Designing a minibinder against a peptidase S24/S26 domain protein

The target is a peptidase S24/S26A/S26B/S26C domain-containing protein from Eubacteriales, and the sequence used may represent just one domain of it.

Target sequence: MSKKVLQKPGIETPSKSINLQAMYPVIREVLDNGGTFTLTITGQSMYPFILGNRDRVTLSAVPAKLRKNDLPLYIRTNGQFVLHRVVKVCKDGTYTCCGDHQWALEPGLHHEQMVGLATVYVRKGRTLTNKNLLYRIYRTVWTWVIPLRRYFFALDSRLRRLFGKKK

The starting design is a 71-residue minibinder: SPYVAENNNLRLNYAQAVARFQRRQGLTADEVRRMSDAEFDRRYAAHLLRIIREHRRRGGGPVHLSVPAHQ

The predicted pose of the binder on its target:
């Protein structure tokens, strides 16, 4: 998930992205004590699973160990908040992650960088959890085909241009 | 209320919480507009943290913080 600054509310029309950096202590307090944090995802790095600026994700506490295909929110060493999928749990205790819209792997992630685990998703008004069968099949297959993703997305881009389809 | 605790749980609605925050701080619309985004965010985060910690101190259950859907 890209970081977005929480804007000052306008008196007449309050809305805006949340500032995750400013909210971090609140998020930790909530999650560390068994609560949840729900937000609208920005950015398109989890397409086609999450459509940015529309879909919502509920974060829960990070378990003691993440599993392959889990979707954590983590902080890169440059301070950037990221919501990407665990595609490998390495023997040295690190994780490798990749966004669903990407095919480049991000290795060397430590458990201490993990802020929350996505557990509930609202996509186009429908709610699903990590127990949803079709979702579990999707994430397994999608991770398996990472080497082929660039070709799938190249074809998708051509079809959208041919048919004028909007996302 | 944006801070409603229901059956030992606390739910926070962001937009309503911001409005209540402004009232409790005695801020006018002009003061909010002149305040930097960083300062507003710090004050708001501190405000929420105090509420959450008080809820916990009183034996409250888990907190479910939600930013409203975009609009």
């Amino acid at each position: 998930m890209s970081k977005k600054v929480l804007q000052k509310p306008g008196i007449e029309t309050p809305s805006k992205s949340i500032n995750l950096q400013a909210m971090y202590p609140v998020i930790r307090e909530v999650l560390d004590n068994g609560g949840t944090f729900t937000l609208t995802i920005t950015g398109q790095s989890m397409y086609p699973f999450i459509l940015g600026n529309r879909d919502r994700v509920t974060l829960s506490a990070v378990p003691a160990k993440l599993r392959k295909n889990d979707l954590p929110l983590y902080i890169r060493t440059n301070g950037q908040f990221v919501l990407h999928r665990v595609v490998k749990v390495c023997k040295d205790g690190t994780y490798t992650c990749c966004g669903d819209h990407q095919w480049a792997l991000e290795p060397g992630l430590h458990h201490e960088q993990m802020v929350g685990l996505a557990t509930v998703y609202v996509r186009k008004g429908r709610t699903l959890t990590n127990k949803n069968l079709l979702y579990r099949i999707y994430r397994t297959v999608w991770t398996w085909v990472i080497p082929l993703r660039r070709y799938f997305f190249a074809l998708d881009s051509r079809l959208r241009r041919l048919f004028g389809k909007k996302k | 209320s944006p801070y409603v605790a229901e059956n030992n749980n606390l739910r926070l609605n962001y937009a309503q919480a911001v409005a209540r925050f402004q009232r409790r701080q005695g801020l006018t619309a002009d003061e909010v507009r002149r305040m930097s985004d960083a300062e507003f965010d710090r004050r708001y985060a501190a405000h929420l943290l105090r509420i959450i910690r008080e809820h916990r101190r009183r034996g409250g259950g888990p907190v479910h913080l939600s930013v409203p859907a975009h609009q």

The site comprises a target helix carrying Met23, Val26 and Glu29, a strand around Phe37, and an N-terminal loop. The binder lays its third helix against the target helix and pairs its C-terminal strand with the target strand. All structures and binding effects here are computed, and would need experiments to confirm them. Each trial changes the best design so far, called the template.

1. P62K is predicted to leave engagement of the target about the same. Binder position 62 lies in the loop before the pairing strand, and lysine rests against target Gly34 as proline does. The pose shifts, but this contact does not appear to need proline's ring. The template stays.

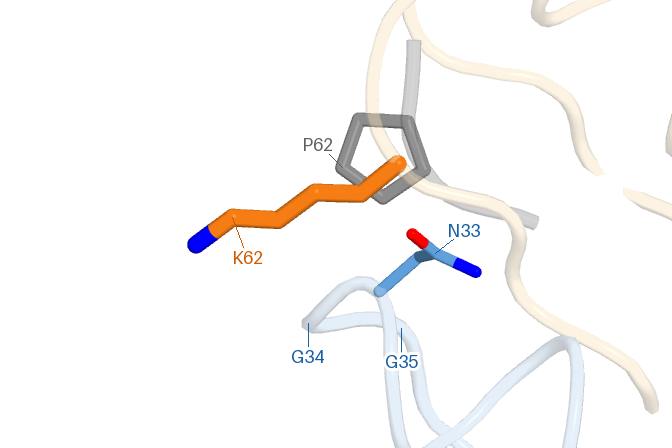
P62K beside target Asn33, Gly34 and Gly35, with the old side chain gray, the new one orange and target residues blue. Dashes in these pictures mark polar contacts in a single prediction; the discussion ignores those that don't recur across predictions.

2. P68D makes for an essentially unchanged binder in the model. On the binder strand, proline only grazes target Thr40 and Arg56, whereas aspartate hydrogen-bonds to the first and packs against the second. Binder Val67 loses its backbone hydrogen bond to that arginine, which may cancel the gain. The change is dropped.

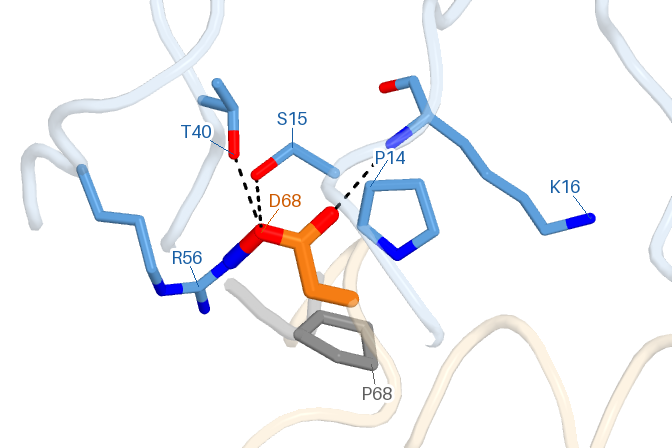
P68D with target Lys16, Thr40 and Arg56.

3. V67A probably makes little predicted difference to binding. The smaller strand residue still touches target Ile18, trades Phe37 for Leu39, and keeps its backbone bonds to Thr38 and Arg56. Strand pairing uses main-chain atoms, which may explain the tolerance. The template stays.

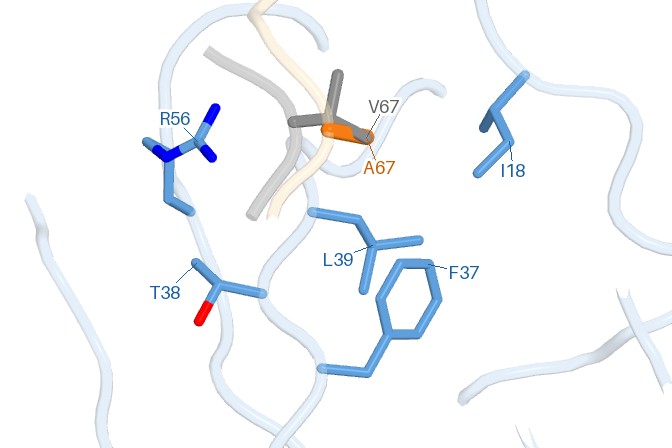
V67A with target Ile18, Phe37, Thr38, Leu39 and Arg56.

4. The computed effect of Y14H is neutral. Neither ring, on the binder's first helix, makes lasting contact with the target. As the pose shifts, binder Phe40 and Asp41 reach target Ile18, while Asp41 leaves Ala22 and moves its hydrogen bond to the backbone of Asn19. The change is not kept.

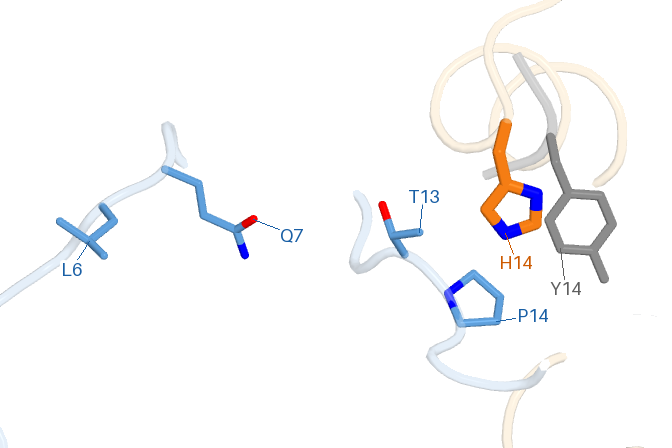
Y14H near target Leu6, Gln7, Thr13 and Pro14.

5. With A46E/V67A, the binder is predicted to perform like the template. Position 46, on the third helix, stays clear of the target as alanine or glutamate, so the new charge has no partner there. Binder Ala67 repeats its exchange of target Phe37 for Leu39. Neither change is kept.

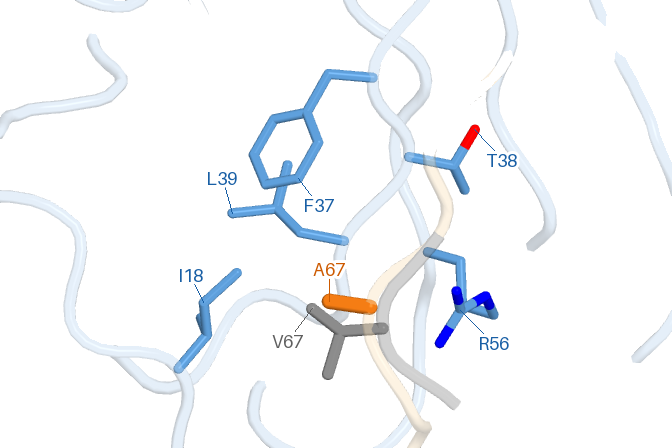
V67A with target Ile18, Phe37, Thr38 and Leu39.

6. The Y44F variant is modelled as a stronger binder. Tyrosine on the third helix only brushes target Met23, but phenylalanine packs against it. Removing the hydroxyl plausibly lets the ring settle beside methionine's nonpolar side chain. In the shifted pose, binder His64 also packs on target Thr36, while Ser66 loses its hydrogen bond to target Arg56. This becomes the template.

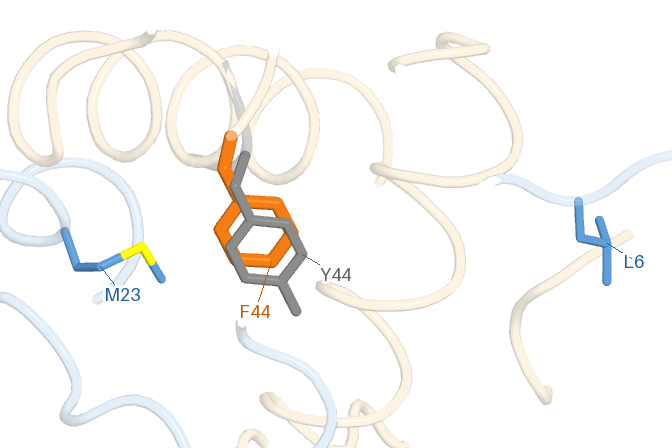
Y44F with target Leu6 and Met23.

7. D41F/H64P/L65V brings a large predicted loss in engagement. On the third helix, phenylalanine touches target Lys16 and Asn19 but cannot replace aspartate's hydrogen bond to Asn19. On the strand, proline gives up histidine's hydrogen bond to target Thr36, although binder Val65 maintains the backbone pairing. The lost polar contacts may matter, but no single change can be blamed. All are dropped.

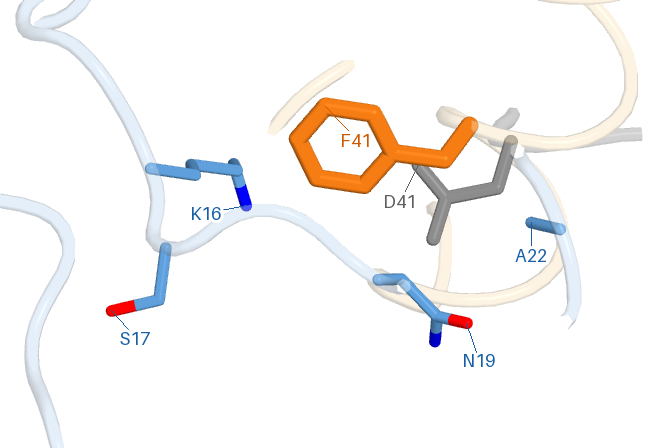
D41F with target Lys16, Ser17, Asn19 and Ala22.

8. S66A/V67A/P68D makes for a comparable binder in the prediction. Along the binder strand, positions 66 and 68 make only glancing contact before and after. Ala67 gains backbone pairing with target Thr40 but loses Phe37, Leu39 and the bond to target Arg56, perhaps an even trade. The template stays.

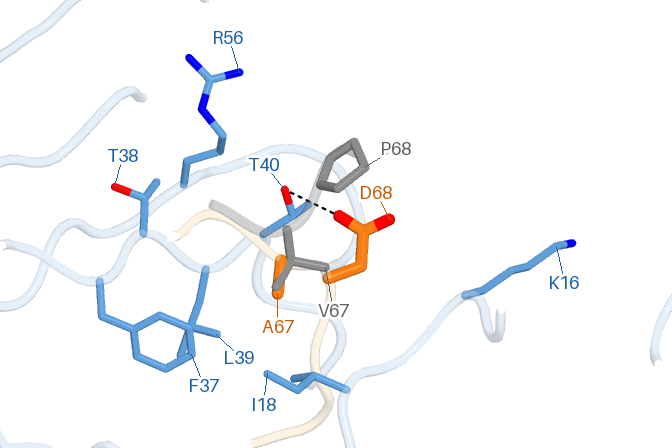
V67A and P68D with target Ile18, Phe37, Thr38, Leu39, Thr40 and Arg56.

9. R23Y/R56A/L65K is expected to make little difference to binding. Binder position 23, on the first helix, stays off the target, and shortening binder Arg56 on the third helix removes a hydrogen bond to target Asn33. Lys65 preserves the strand pairing and the packing on target Phe37, presumably through its hydrocarbon stem. Binder Asp41 loses target Asn19, while new contacts form with target Glu12 and Pro14. Nothing is carried forward.

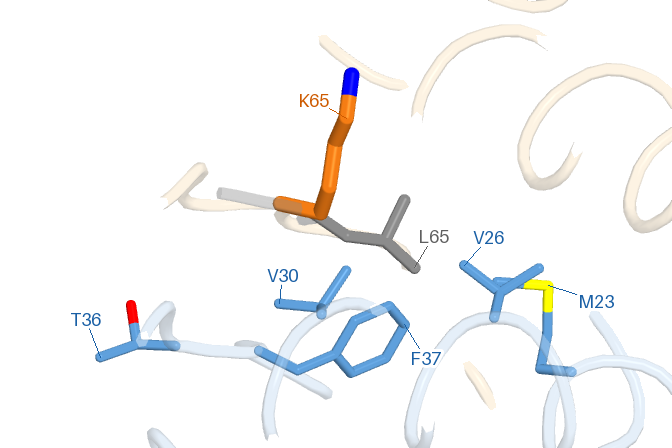
L65K with target Val26, Val30, Thr36 and Phe37.

10. The computed effect of R53K/P62N/S66H is strongly unfavorable. Lysine on the third helix touches target Glu29 without arginine's salt bridge, and asparagine in the loop only skims Gly34. Histidine packs on target Thr38, but neighboring binder Val67 loses its backbone bond to target Arg56. These contacts do not clearly account for so large a drop. The template stays.

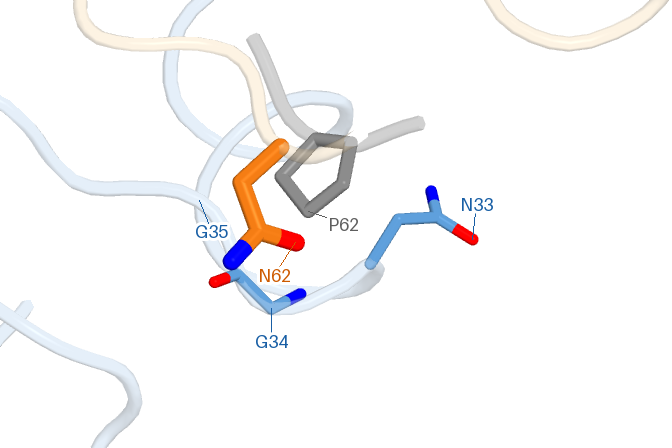
P62N with target Asn33, Gly34 and Gly35.

11. With V67A/Q71V, the binder is predicted to outperform the template. The terminal glutamine hardly meets target Ser15, whereas valine packs against hydrophobic Ile41 and Leu83. Binder Ala67 sheds target Phe37 and Leu39, but the backbone pairing lengthens: Ala67 and Ala69 bond with target Thr40, and Pro68 with Ile18. A nonpolar tip may anchor the longer strand, though Q71V is not tested alone. Both changes enter the template.

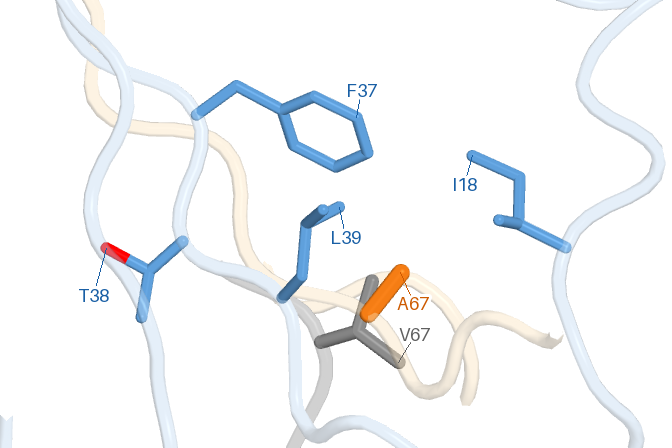
V67A with target Ile18, Phe37, Thr38 and Leu39.

12. The Y14H/I51F/P62K variant is modelled as binding more strongly. Binder His14 keeps tyrosine's contact with target Ile18 but releases Met23, which binder Leu48 now touches. Position 51 on the third helix stays off the target, and Lys62 still rests on target Gly34. The binder strand adds packing on target Val30 and Thr38. Y14H and P62K were each neutral on the starting design, so the gain may be indirect, and its source is unresolved. All three are kept.

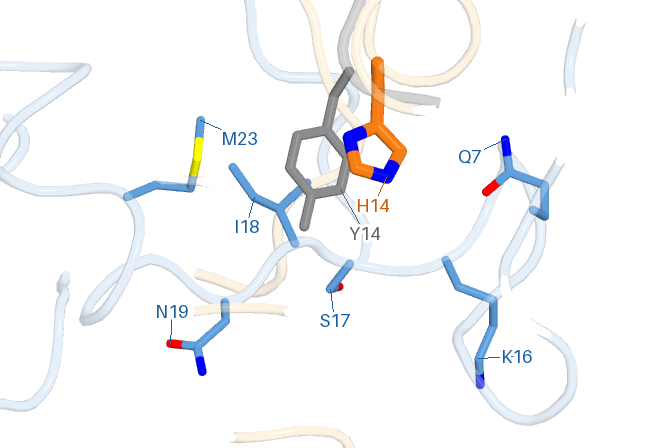
Y14H with target Lys16, Ile18, Asn19 and Met23.

13. L49Q/S66E lowers predicted engagement. Leucine on the third helix covers target Pro25, Val26 and Glu29; glutamine keeps Val26 and hydrogen-bonds to Glu29 but leaves Pro25. Binder Glu66 adds a salt bridge to target Arg56, while packing on target Met23, Val30 and Phe37 thins. The new polar bonds seem not to repay the lost nonpolar contact. Both changes are dropped.

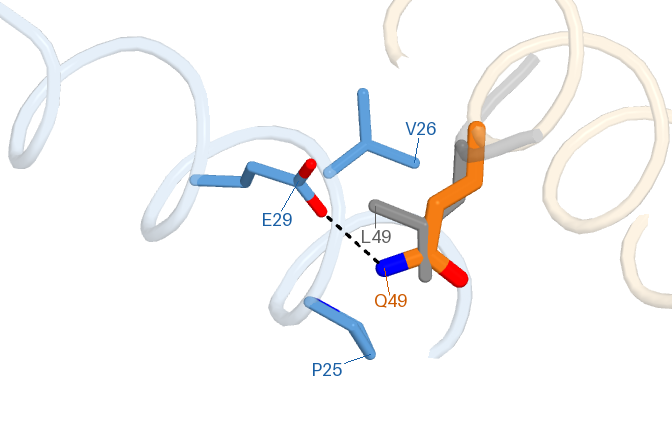
L49Q with target Pro25, Val26 and Glu29.

14. L48I makes for a similar binder in the model. Isoleucine on the third helix holds target Val26 but lets go of Met23, and binder Phe40 picks up target Lys3. Binder Phe44 and Ala45 still cover Met23, which may soften the loss. The template stays.

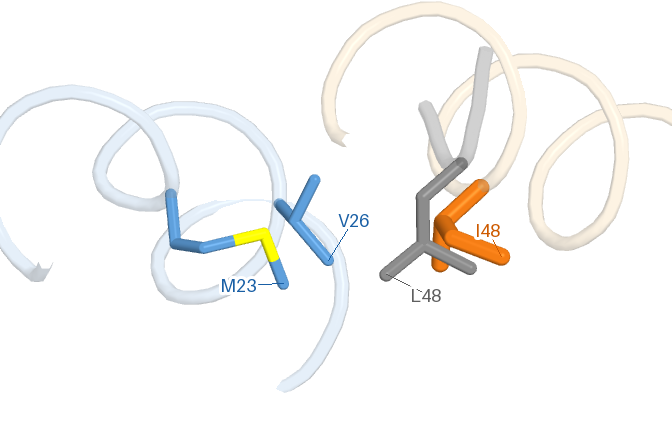
L48I with target Met23 and Val26.

15. A45I/R53Q is expected to impair binding. On the third helix, isoleucine reaches target Ala22 and Val26 as well as Met23, yet binder Phe44 loses Met23 and Asp41 loses Asn19. The extra bulk may crowd these neighbors. Glutamine at 53 also gives up the salt bridge to target Glu29, so the cause is uncertain. Neither change is kept.

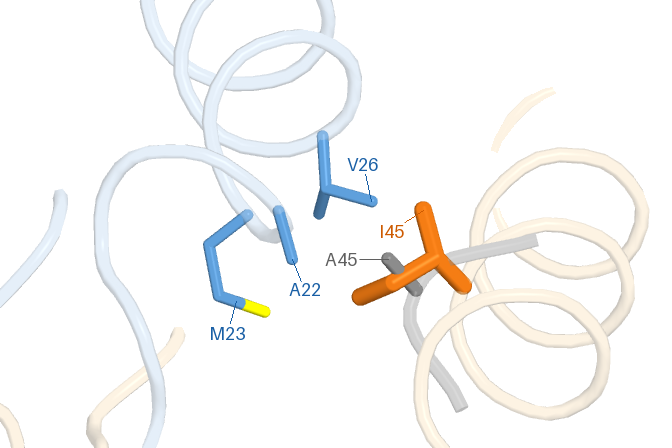
A45I with target Ala22, Met23 and Val26.

16. The computed effect of R53A is neutral. Alanine loses both the packing and the salt bridge that binder Arg53 makes with target Glu29. That bridge therefore looks dispensable here, which points tentatively to A45I in the previous trial. The template stays.

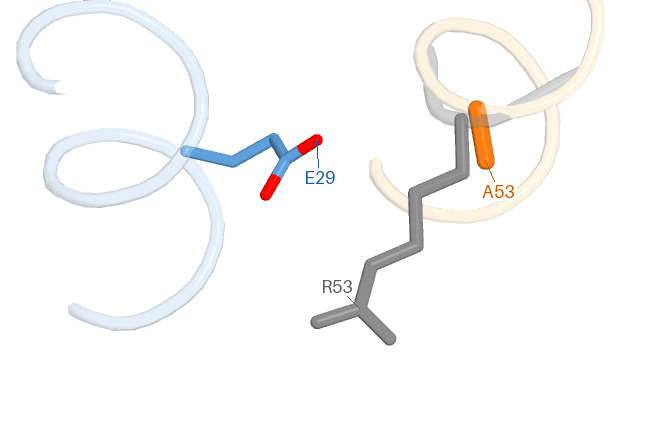
R53A with target Glu29.

17. With R56E, the binder is predicted to perform about like the template. Binder position 56 exchanges a salt bridge with target Glu29 for a nearby like charge, while packing on Glu29 and Asn33. Water may screen the repulsion, or binder Arg53 may offset it. The change is dropped.

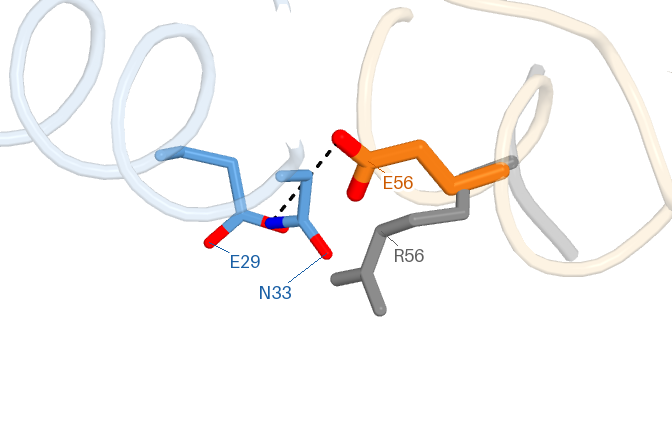
R56E with target Glu29 and Asn33.

18. The L49R/A69G variant is modelled as a much weaker binder. Arginine forms a salt bridge with target Glu29 but abandons Pro25. Glycine on the binder strand loses alanine's packing on target Leu20 and Leu39 and part of its backbone bonding to Thr42, while binder His70 loses its bond to Ser17. Reduced nonpolar contact and a floppier strand could both contribute. The template stays.

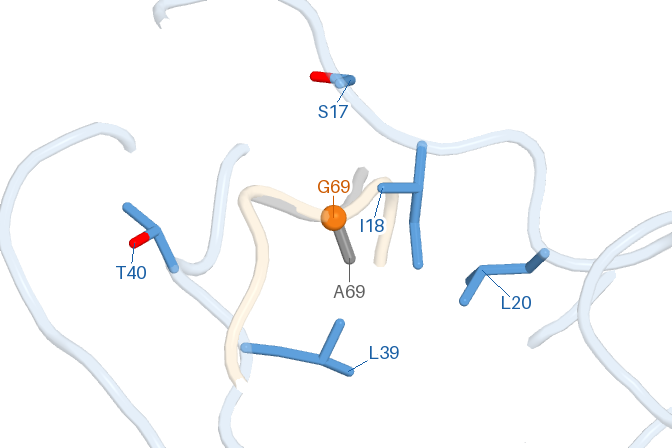
A69G with target Ser17, Ile18, Leu20, Leu39 and Thr40.

The best design is the template from trial 12, carrying Y14H/Y44F/I51F/P62K/V67A/Q71V. It is predicted to bind far better than the start, with a confidently modelled interface.

Final sequence: SPYVAENNNLRLNHAQAVARFQRRQGLTADEVRRMSDAEFDRRFAAHLLRFIREHRRRGGGKVHLSAPAHV

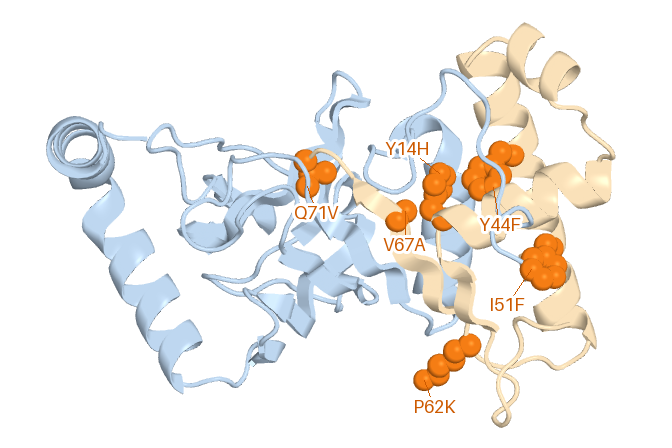
The whole final complex, with the target pale blue, the binder pale orange and side chains that differ from the start as orange spheres.

Against this target, the predictions favor a nonpolar helix face over target Met23, Pro25 and Val26: phenylalanine at binder position 44, a small residue at 45, leucine or isoleucine at 48 and leucine at 49, with Asp41 bonding to target Asn19. They also favor a long strand, binder positions 63 to 69, paired with target Thr36 through Thr42. In the best design, His64 bonds to target Thr36, alanines sit at 67 and 69, and a hydrophobic Val71 meets target Ile41, Phe81 and Leu83.

Either salt bridge to target Glu29, from binder position 53 or 56, can go on its own at little predicted cost, and position 62 accepts proline or lysine. The changes to avoid, though seen only in combinations, include polar residues at binder position 49, bulk at 45, phenylalanine at 41, proline at 64, glycine at 69, and the R53K/P62N/S66H set.